# Substitutions in a minibinder against Amphibacillus ComFC

The target is the putative competence protein ComFC from Amphibacillus.

Target sequence: MKMNCLICHQFIEADLTWSTIFNLRQQVPICRSCSAQLDKIGKPQCEYCGRDDQVKCLDCDRWKQQSLLTKNRAVYRYNHFLKDLISRFKYRGDYALVEVFRHDMREVFTTQFKSNSKDTRLVPIPLSEQRLASRAFNQAEAIAQLLPYPIAPLLKRTTSEKQAKKNRKQRLSMDNPFQYIGEACPSPVIIIDDIYTTGATIHHAARVLKENGIKQIASFTLAR

Starting minibinder sequence: MTDEEFEKAKEEKKKELKKEVAKEGGEVLANAVKLEDGSPLLHLIVKINGVWFLAYQKQYPPN

Predicted complex (target, then binder):
């Protein structure tokens, strides 16, 4: 059976057997060249953000002082190849790329979070109402669906004039775009997003979760 | 294959897949990419209970 690479679309010769057809071990159709460009993070050198190309991160030193997040872990080093894939997935309707990420995400997640309790919940970073209306899906939620814990929709982005007035009145700092909307959640939480850059988005979300009684907060992203 | 012929084939396959997943409340998403030689490459994704699966891939003849 001939299949096309999900990334570059070139033909891949694959032998379908009865075991392949009825077996969960069936390979996702990604050519060797494209697979080699998925630049996986090795052993973390920064224990906080999970990158493997620096030991000391100035942003991480600043974030640690806030005692919000126990750690971030990521699957891939952010590079030009991965930037294009994420863009195709988010903006260009290339939904099949979910299969490119599925195996690696589950493998890294299981390794990095194997000591987490069974009651752990995933909290995907929400889109604004405007962005959700135009895009029709939340990429962080789609990513979270690949992982072996239930999703808890505990956050929304602040989007209404009512909320903007409330934030100003309370002199809330700020530039935190998130609001807690969940019920009480005693469970450990892992925030899910596509890219960890400076860590700002994840730490804003973690602050809101912490302020609402969640004590153990980590994060997991596709890229760092 | 003309663009009109491809769109008809896509909609027929999408409809067929919708029937197969209807009992489970499945949603079908389609994406097509035009390759360098003009061949359309079709992907159909099924979304069941929020989970996405690649269900169909086919390269069609160029125009």
């Amino acid at each position: 059976m001939k299949m096309n690479c999900l990334i570059c679309h070139q033909f891949i010769e694959a032998d379908l057997t009865w075991s392949t057809i009825f077996n969960l071990r069936q390979q996702v159709p990604i050519c060797r060249s494209c697979s080699a460009q998925l630049d996986k993070i090795g052993k973390p050198q920064c224990e906080y953000c999970g990158r493997d190309d620096q030991v000391k991160c100035l942003d991480c030193d600043r974030w640690k002082q806030q005692s919000l997040l126990t750690k971030n872990r990521a699957v891939y080093r952010y590079n030009h190849f991965l930037k294009d894939l994420i863009s195709r997935f988010k903006y260009r309707g290339d939904y099949a790329l979910v299969e490119v990420f599925r195996h690696d995400m589950r493998e890294v997640f299981t390794t990095q979070f194997k000591s987490n309790s069974k009651d752990t919940r995933l909290v995907p970073i929400p889109l604004s109402e405007q962005r959700l209306a135009s895009r029709a899906f939340n990429q962080a939620e789609a990513i979270a669906q690949l992982l072996p814990y239930p999703i808890a929709p505990l956050l929304k982005r602040t989007t209404s004039e009512k909320q903007a007035k409330k934030n100003r009145k309370q002199r809330l700092s700020m530039d935190n775009p998130f609001q807690y909307i969940g019920e009480a959640c005693p469970s450990p939480v892992i925030i899910i997003d596509d890219i960890y850059t400076t860590g700002a988005t994840i730490h804003h979300a973690a602050r809101v979760l912490k302020e609402n009684g969640i004590k153990q907060i980590a994060s997991f992203t596709l890229a760092r | 294959m003309t663009d009109e012929e491809f769109e008809k084939a896509k909609e027929e396959k999408k409809k067929e897949l919708k029937k197969e997943v209807a009992k489970e409340g499945g949603e079908v998403l389609a994406n097509a990419v035009k390759l360098e030689d003009g061949s359309p490459l079709l992907h159909l994704i099924v979304k069941i209970n929020g989970v996405w699966f690649l269900a169909y891939q086919k390269q069609y003849p160029p125009n």

All structures and effects on binding described here come from computation, not from experiment.

1. H43E, in the binder's second strand, is computed to be strongly unfavorable relative to the starting design, which serves as the template until a variant improves on it. H43 rests against target L6 and A96, and with glutamate there the binder cannot be placed reliably. A likely reason is the cost of burying a negative charge beside nonpolar side chains.

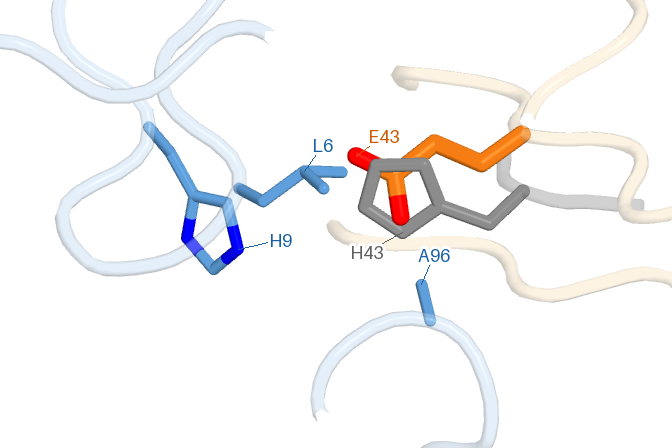
H43E is shown with the old side chain in gray, the new one in orange, and target L6, H9 and A96 in blue. Only one of the repeated predictions is pictured each time, with dashes for its possible hydrogen bonds; some don't hold up in repeat predictions, and the text doesn't count them.

2. I45Y, further along the same strand, is expected to hurt binding greatly. The template's isoleucine lies against target Y95 and A96, whereas the tyrosine variant yields no dependable model of the complex. The long, rigid aromatic side chain may not fit the space available.

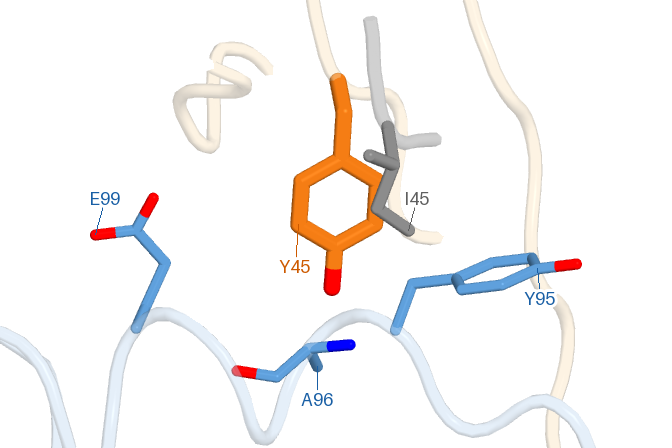
I45Y is shown with target Y95, A96 and E99.

3. With L54N in the third strand, the binder is predicted to bind much more weakly. L54 contacts target L6 and E99, and its backbone hydrogen-bonds to E99. Asparagine could in principle keep a backbone bond, yet its complex is too uncertain to interpret, which suggests that leucine's nonpolar side chain matters in its own right.

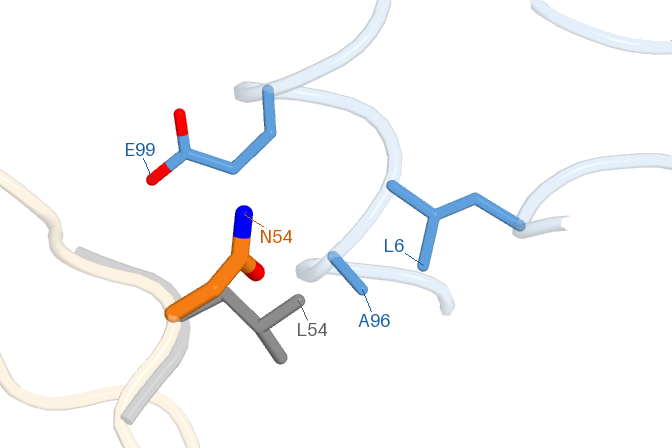
L54N is laid onto the earlier design's pose, with target L6, A96 and E99.

4. F53L, also in the third strand, is computed to be neutral, and the template stays as it is. Phenylalanine and leucine both only graze target E99 and R102. Exchanging one hydrophobic side chain for another apparently offers these charged neighbors nothing new.

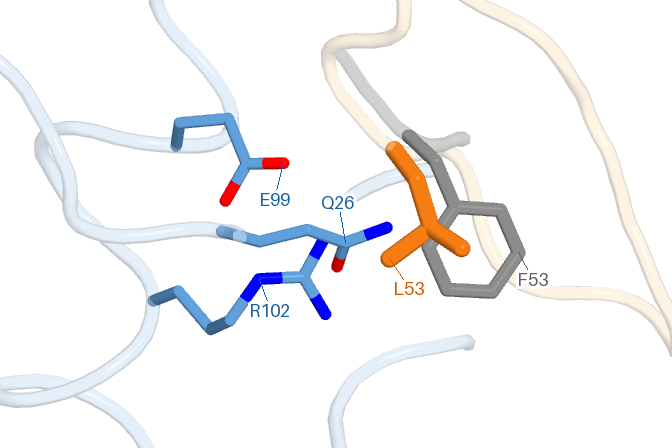
F53L is shown with target Q26, E99 and R102.

5. N49H in a binder loop and V51F in the third strand are together expected to hurt severely. In the template, N49 only brushes target Q145, and V51 lightly touches target R102 and Q145. The variant has no trustworthy bound arrangement. The larger rings might crowd the interface or disturb the binder's turn, but the old contacts do not explain the loss, and neither substitution can be singled out.

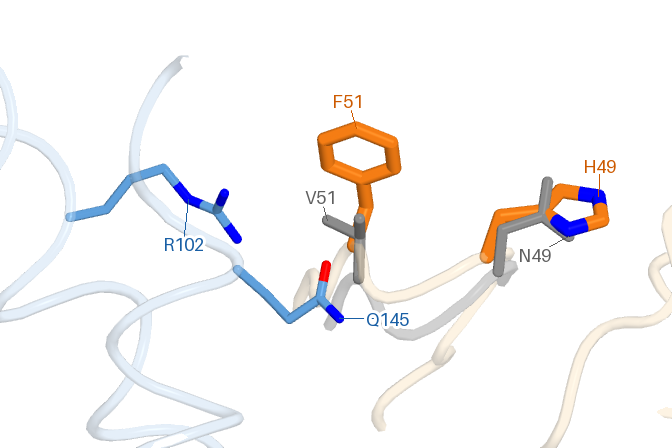
N49H and V51F are laid onto the earlier design's pose, with target R102 and Q145.

6. The I45M variant, altered in the second strand, is predicted to bind much more tightly and becomes the template. Methionine meets the same target residues as isoleucine, Y95 and A96. Nearby, binder L29 gains contact with target F137, while binder W52 loses target F137 and A142. These shifts do not obviously account for so large a gain, though a flexible, unbranched side chain may settle against this surface better than β-branched isoleucine or rigid tyrosine.

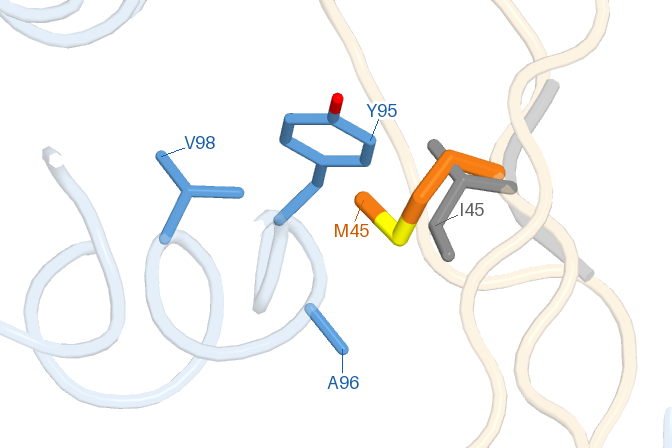
I45M is shown with target Y95, A96 and V98.

7. Pairing E24D in the binder's helix with K47Y in its second strand is computed to be unfavorable. Neither acid at position 24 has a persistent target contact. Y47 leans on target Q145, which lysine hardly reached, but binder L54 loses its contact with target L6. The new contact may come at the expense of a more useful one, although the two substitutions' effects cannot be separated.

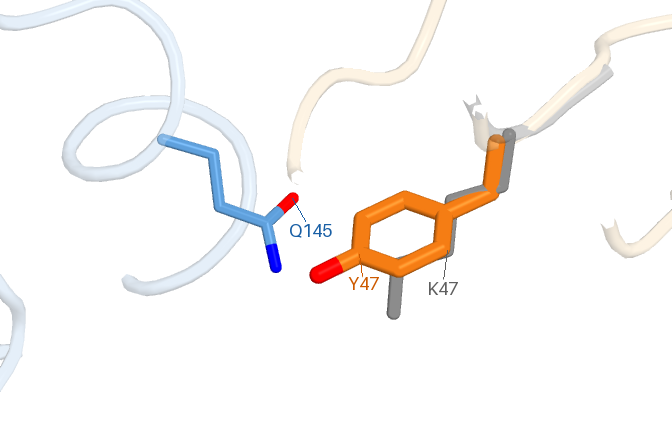
K47Y is shown with target Q145.

8. Q57E, in the third strand, is expected to hurt markedly. Q57 fits against target M3, N4 and W18 and hydrogen-bonds to the backbone of N4. Glutamate keeps a bond to that backbone but gives up the packing, and binder H43 and L54 both lose target L6. Since the two side chains are nearly the same shape, the added charge or the missing amide donor is the probable cause.

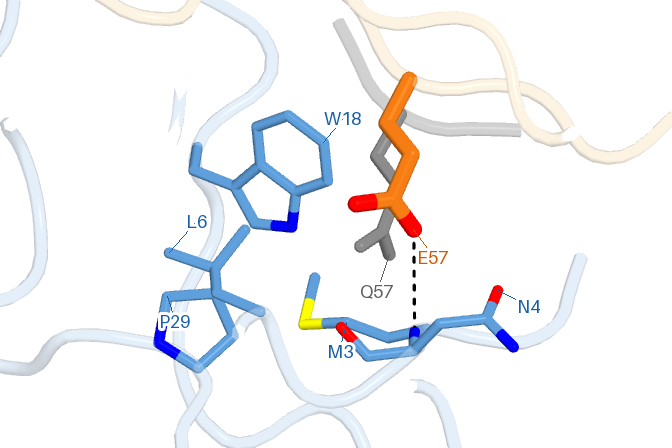
Q57E is shown with target M3, N4, L6, W18 and P29.

9. Q57L, at the same position, is predicted to bind more weakly than the template. Leucine touches target L6 in place of glutamine's partners, and its side chain cannot hydrogen-bond to target N4. Other contacts rearrange: binder N31 moves from target G93 to Y95, binder V33 moves from target H9 to D94, and binder H43 trades target L6 for a bond to the G93 backbone. Together with Q57E, this suggests that the site prefers a polar but uncharged side chain.

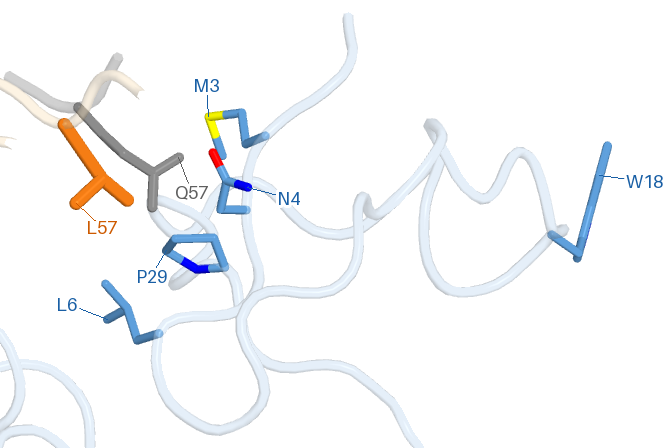
Q57L is shown with target M3, N4, L6, W18 and P29.

10. The combination of E20F in the helix and V33L in the first strand is computed to be unfavorable. Where E20 only skims target T20 and I21, F20 lies against target F22, and L33 keeps valine's contact with target H9. Binder W52 regains target F137, while binder N31 loses target G93. The contacts identify no clear culprit, but they show that added hydrophobic contact need not improve predicted binding.

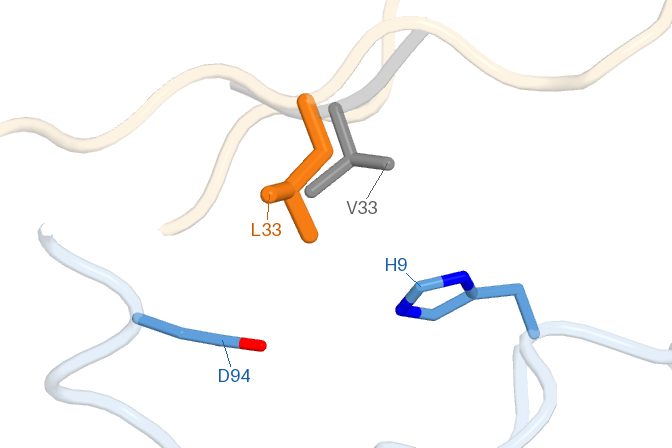
V33L is shown with target H9 and D94.

11. A55K, in the third strand, is expected to make little difference and is not kept. Alanine makes only glancing contact with target W18 and S19, and lysine finds no lasting partner. Its flexible side chain can probably keep the charge in solvent, where it neither contributes nor interferes.

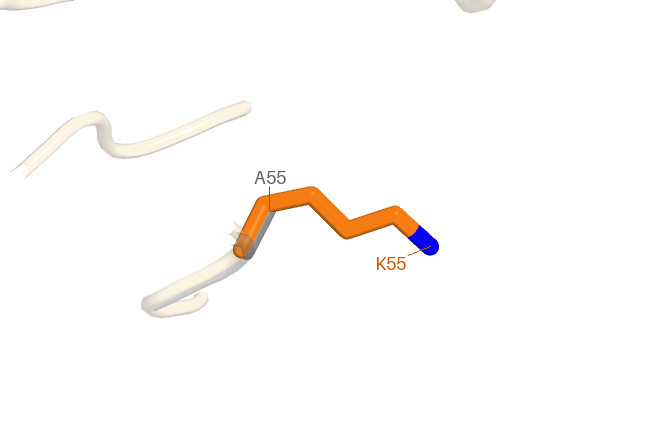
A55K is shown with no target residue close enough to be drawn.

12. A variant carrying V33D in the first strand and F53L in the third is predicted to bind far more weakly. D33 stays against target H9 and forms a salt bridge with target R92, but also sits near the negative charge of target D94. In this template F53 contacts target L24 and R102, and leucine retains only L24. Binder N31 and W52 gain contacts around target D94 and Y95, while binder L29 loses target F137. Repulsion at D33 may outweigh its salt bridge, but F53L was neutral only in an earlier template and could share the blame.

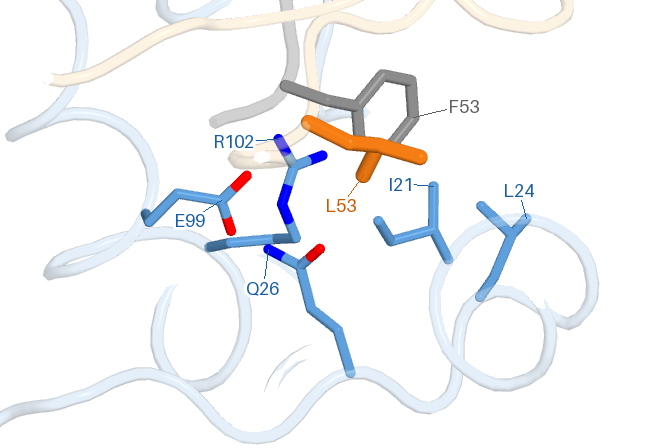
F53L is shown with target I21, L24, Q26, E99 and R102.

13. M45S and Y56M, in the second and third strands, are jointly computed to be highly unfavorable. M45 sits against target Y95 and A96, while Y56 scarcely reaches target W18, and no reliable complex emerges once both are replaced. Small, polar serine plausibly leaves methionine's space unfilled, although removing the tyrosine may also matter.

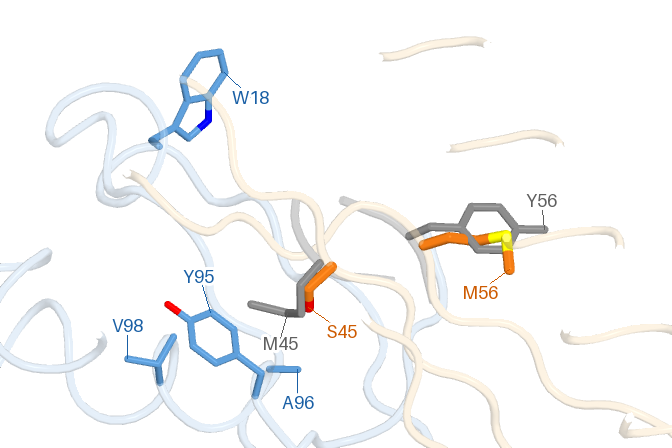
M45S and Y56M are shown with target W18, Y95, A96 and V98.

14. L44I in the second strand, together with F53R in the third, is expected to help, and both join M45 in the template. Position 44 has no stable target contact before or after. Whereas F53 lay against target L24 and R102, R53 contacts target I21, E99 and R102, forms a salt bridge with E99, and hydrogen-bonds to the backbone of target T20 and I21. Binder helix residues L17, E20 and V21 also close onto target W18. These gains seem to outweigh the nearby positive charge of target R102 and the loss of binder W52's backbone bond to it. The contacts point to arginine, but a contribution from L44I cannot be excluded.

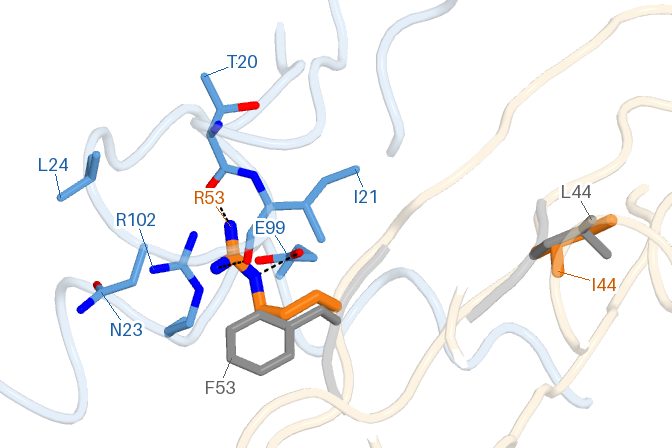
F53R and L44I are shown with target T20, I21, N23, L24, E99 and R102.

15. L41I, in the second strand, leaves predicted binding essentially unchanged and is not carried forward. Both isomers rest on target N4 and H9, so this site seems tolerant of a change in branching. Binder R53 picks up a hydrogen bond to the backbone of target N23, without evident benefit.

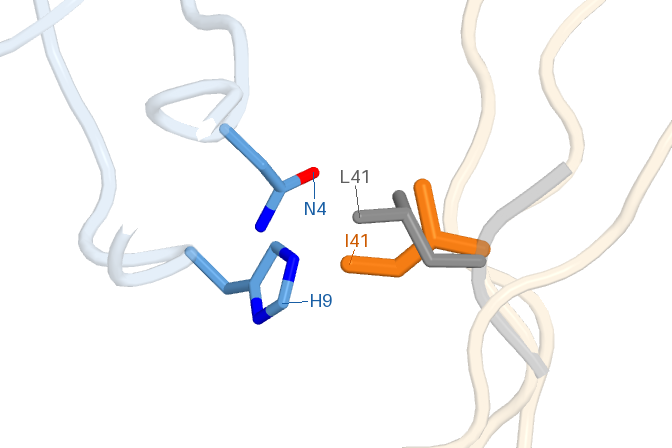
L41I is shown with target N4 and H9.

16. L54W, in the third strand, is computed to be very unfavorable. Leucine here contacts target L6, L16 and E99. Tryptophan keeps L6 and E99, including the backbone bond, and reaches target M3 and P29 instead of L16. Meanwhile binder L17, E20 and V21 all lose target W18, so the bulky ring may shift the partners enough to disengage the helix. Taken with L54N, this argues for a hydrophobic side chain of moderate size.

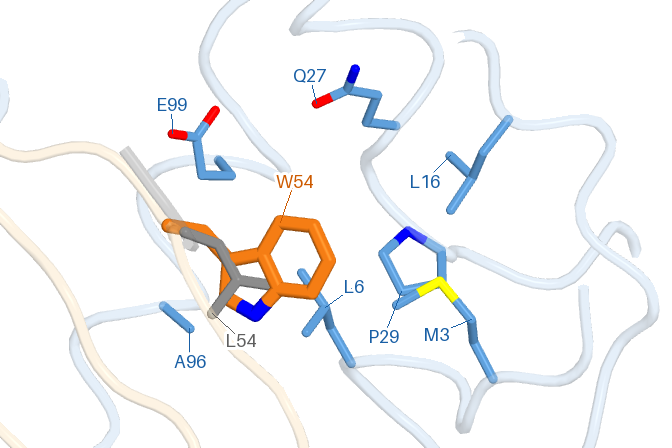
L54W is shown with target M3, L6, L16, Q27, P29, A96 and E99.

17. With the charge reversal R53E in the third strand, the binder is predicted to bind more weakly. Glutamate only grazes target E99 and R102, losing the salt bridge and the bonds to the backbone of target T20 and I21. The binder's helix also lets go of target W18, though binder W52 recovers its backbone bond to target R102. Because I44 is present in both designs, this comparison supports a role for arginine itself, whose positive charge and hydrogen-bond donors glutamate cannot replace.

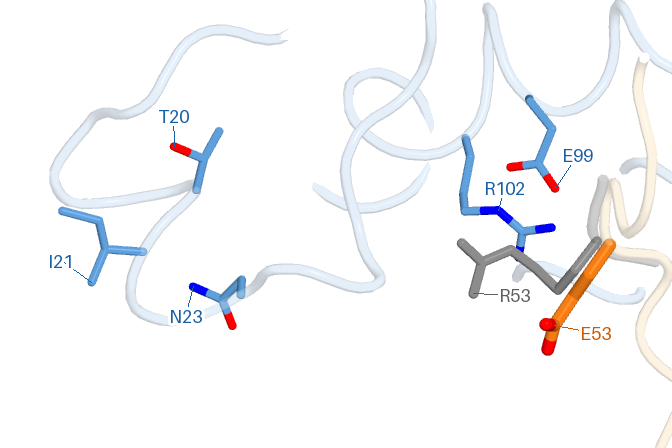
R53E is shown with target T20, I21, N23, E99 and R102.

18. M45Y, in the second strand, is expected to hurt greatly. Methionine in this template contacts target A96, while tyrosine touches both Y95 and A96 and hydrogen-bonds to the A96 backbone. In the neighboring strand, however, binder L29 loses target Y95 and F137, and binder N31 loses target G93. The ring appears to gain its own contacts by displacing those of its neighbors, which would also fit the result for I45Y.

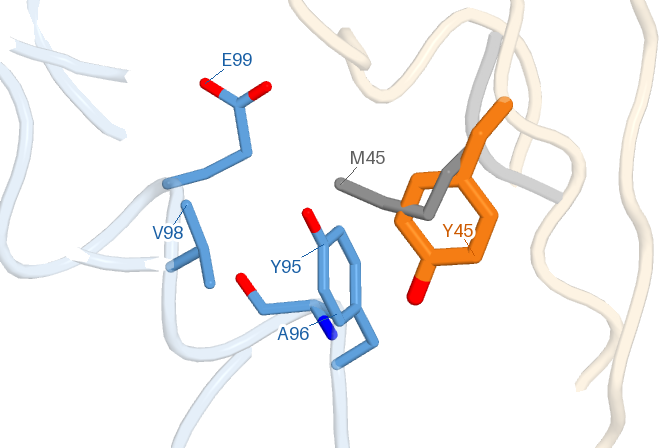
M45Y is shown with target Y95, A96, V98 and E99.

The best design overall is variant 14, which carries L44I, I45M and F53R. It is predicted to bind much more tightly than the starting design, and its interface is modelled with confidence.

Final sequence: MTDEEFEKAKEEKKKELKKEVAKEGGEVLANAVKLEDGSPLLHIMVKINGVWRLAYQKQYPPN

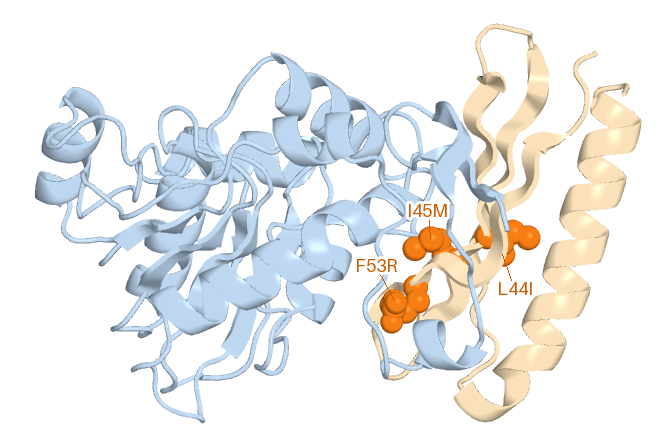
The whole final complex is shown with the target in pale blue, the binder in pale orange, and the side chains that differ from the start as orange spheres.

Against this target, the predictions favor a binder sheet with uncharged, closely fitting side chains facing target L6, Y95 and A96. Binder position 45 does best with flexible, nonpolar methionine, position 54 with medium-sized leucine, and position 43 with histidine rather than an acid. Around them, binder L29 meets target Y95 and F137, binder W52 also touches F137, binder N31 bonds to the backbone of target G93, and binder V33, L35 and L41 cover target H9.

The favored polar residues combine packing with hydrogen bonds to the target's backbone. Glutamine at binder position 57 does this at target N4. Arginine at binder position 53 does it around target T20 and I21 while pairing with target E99, and it is accompanied by contact between the binder's helix and target W18.

The predictions tolerate isoleucine at binder position 41 and lysine at 55. They disfavor glutamate at 43, 53 and 57, leucine at 57, tyrosine at 45, and both asparagine and tryptophan at 54. Aspartate at 33 and serine at 45 are also suspect, though each appears only alongside another substitution. Overall, they favor side chains that add contacts while leaving the surrounding packing in place.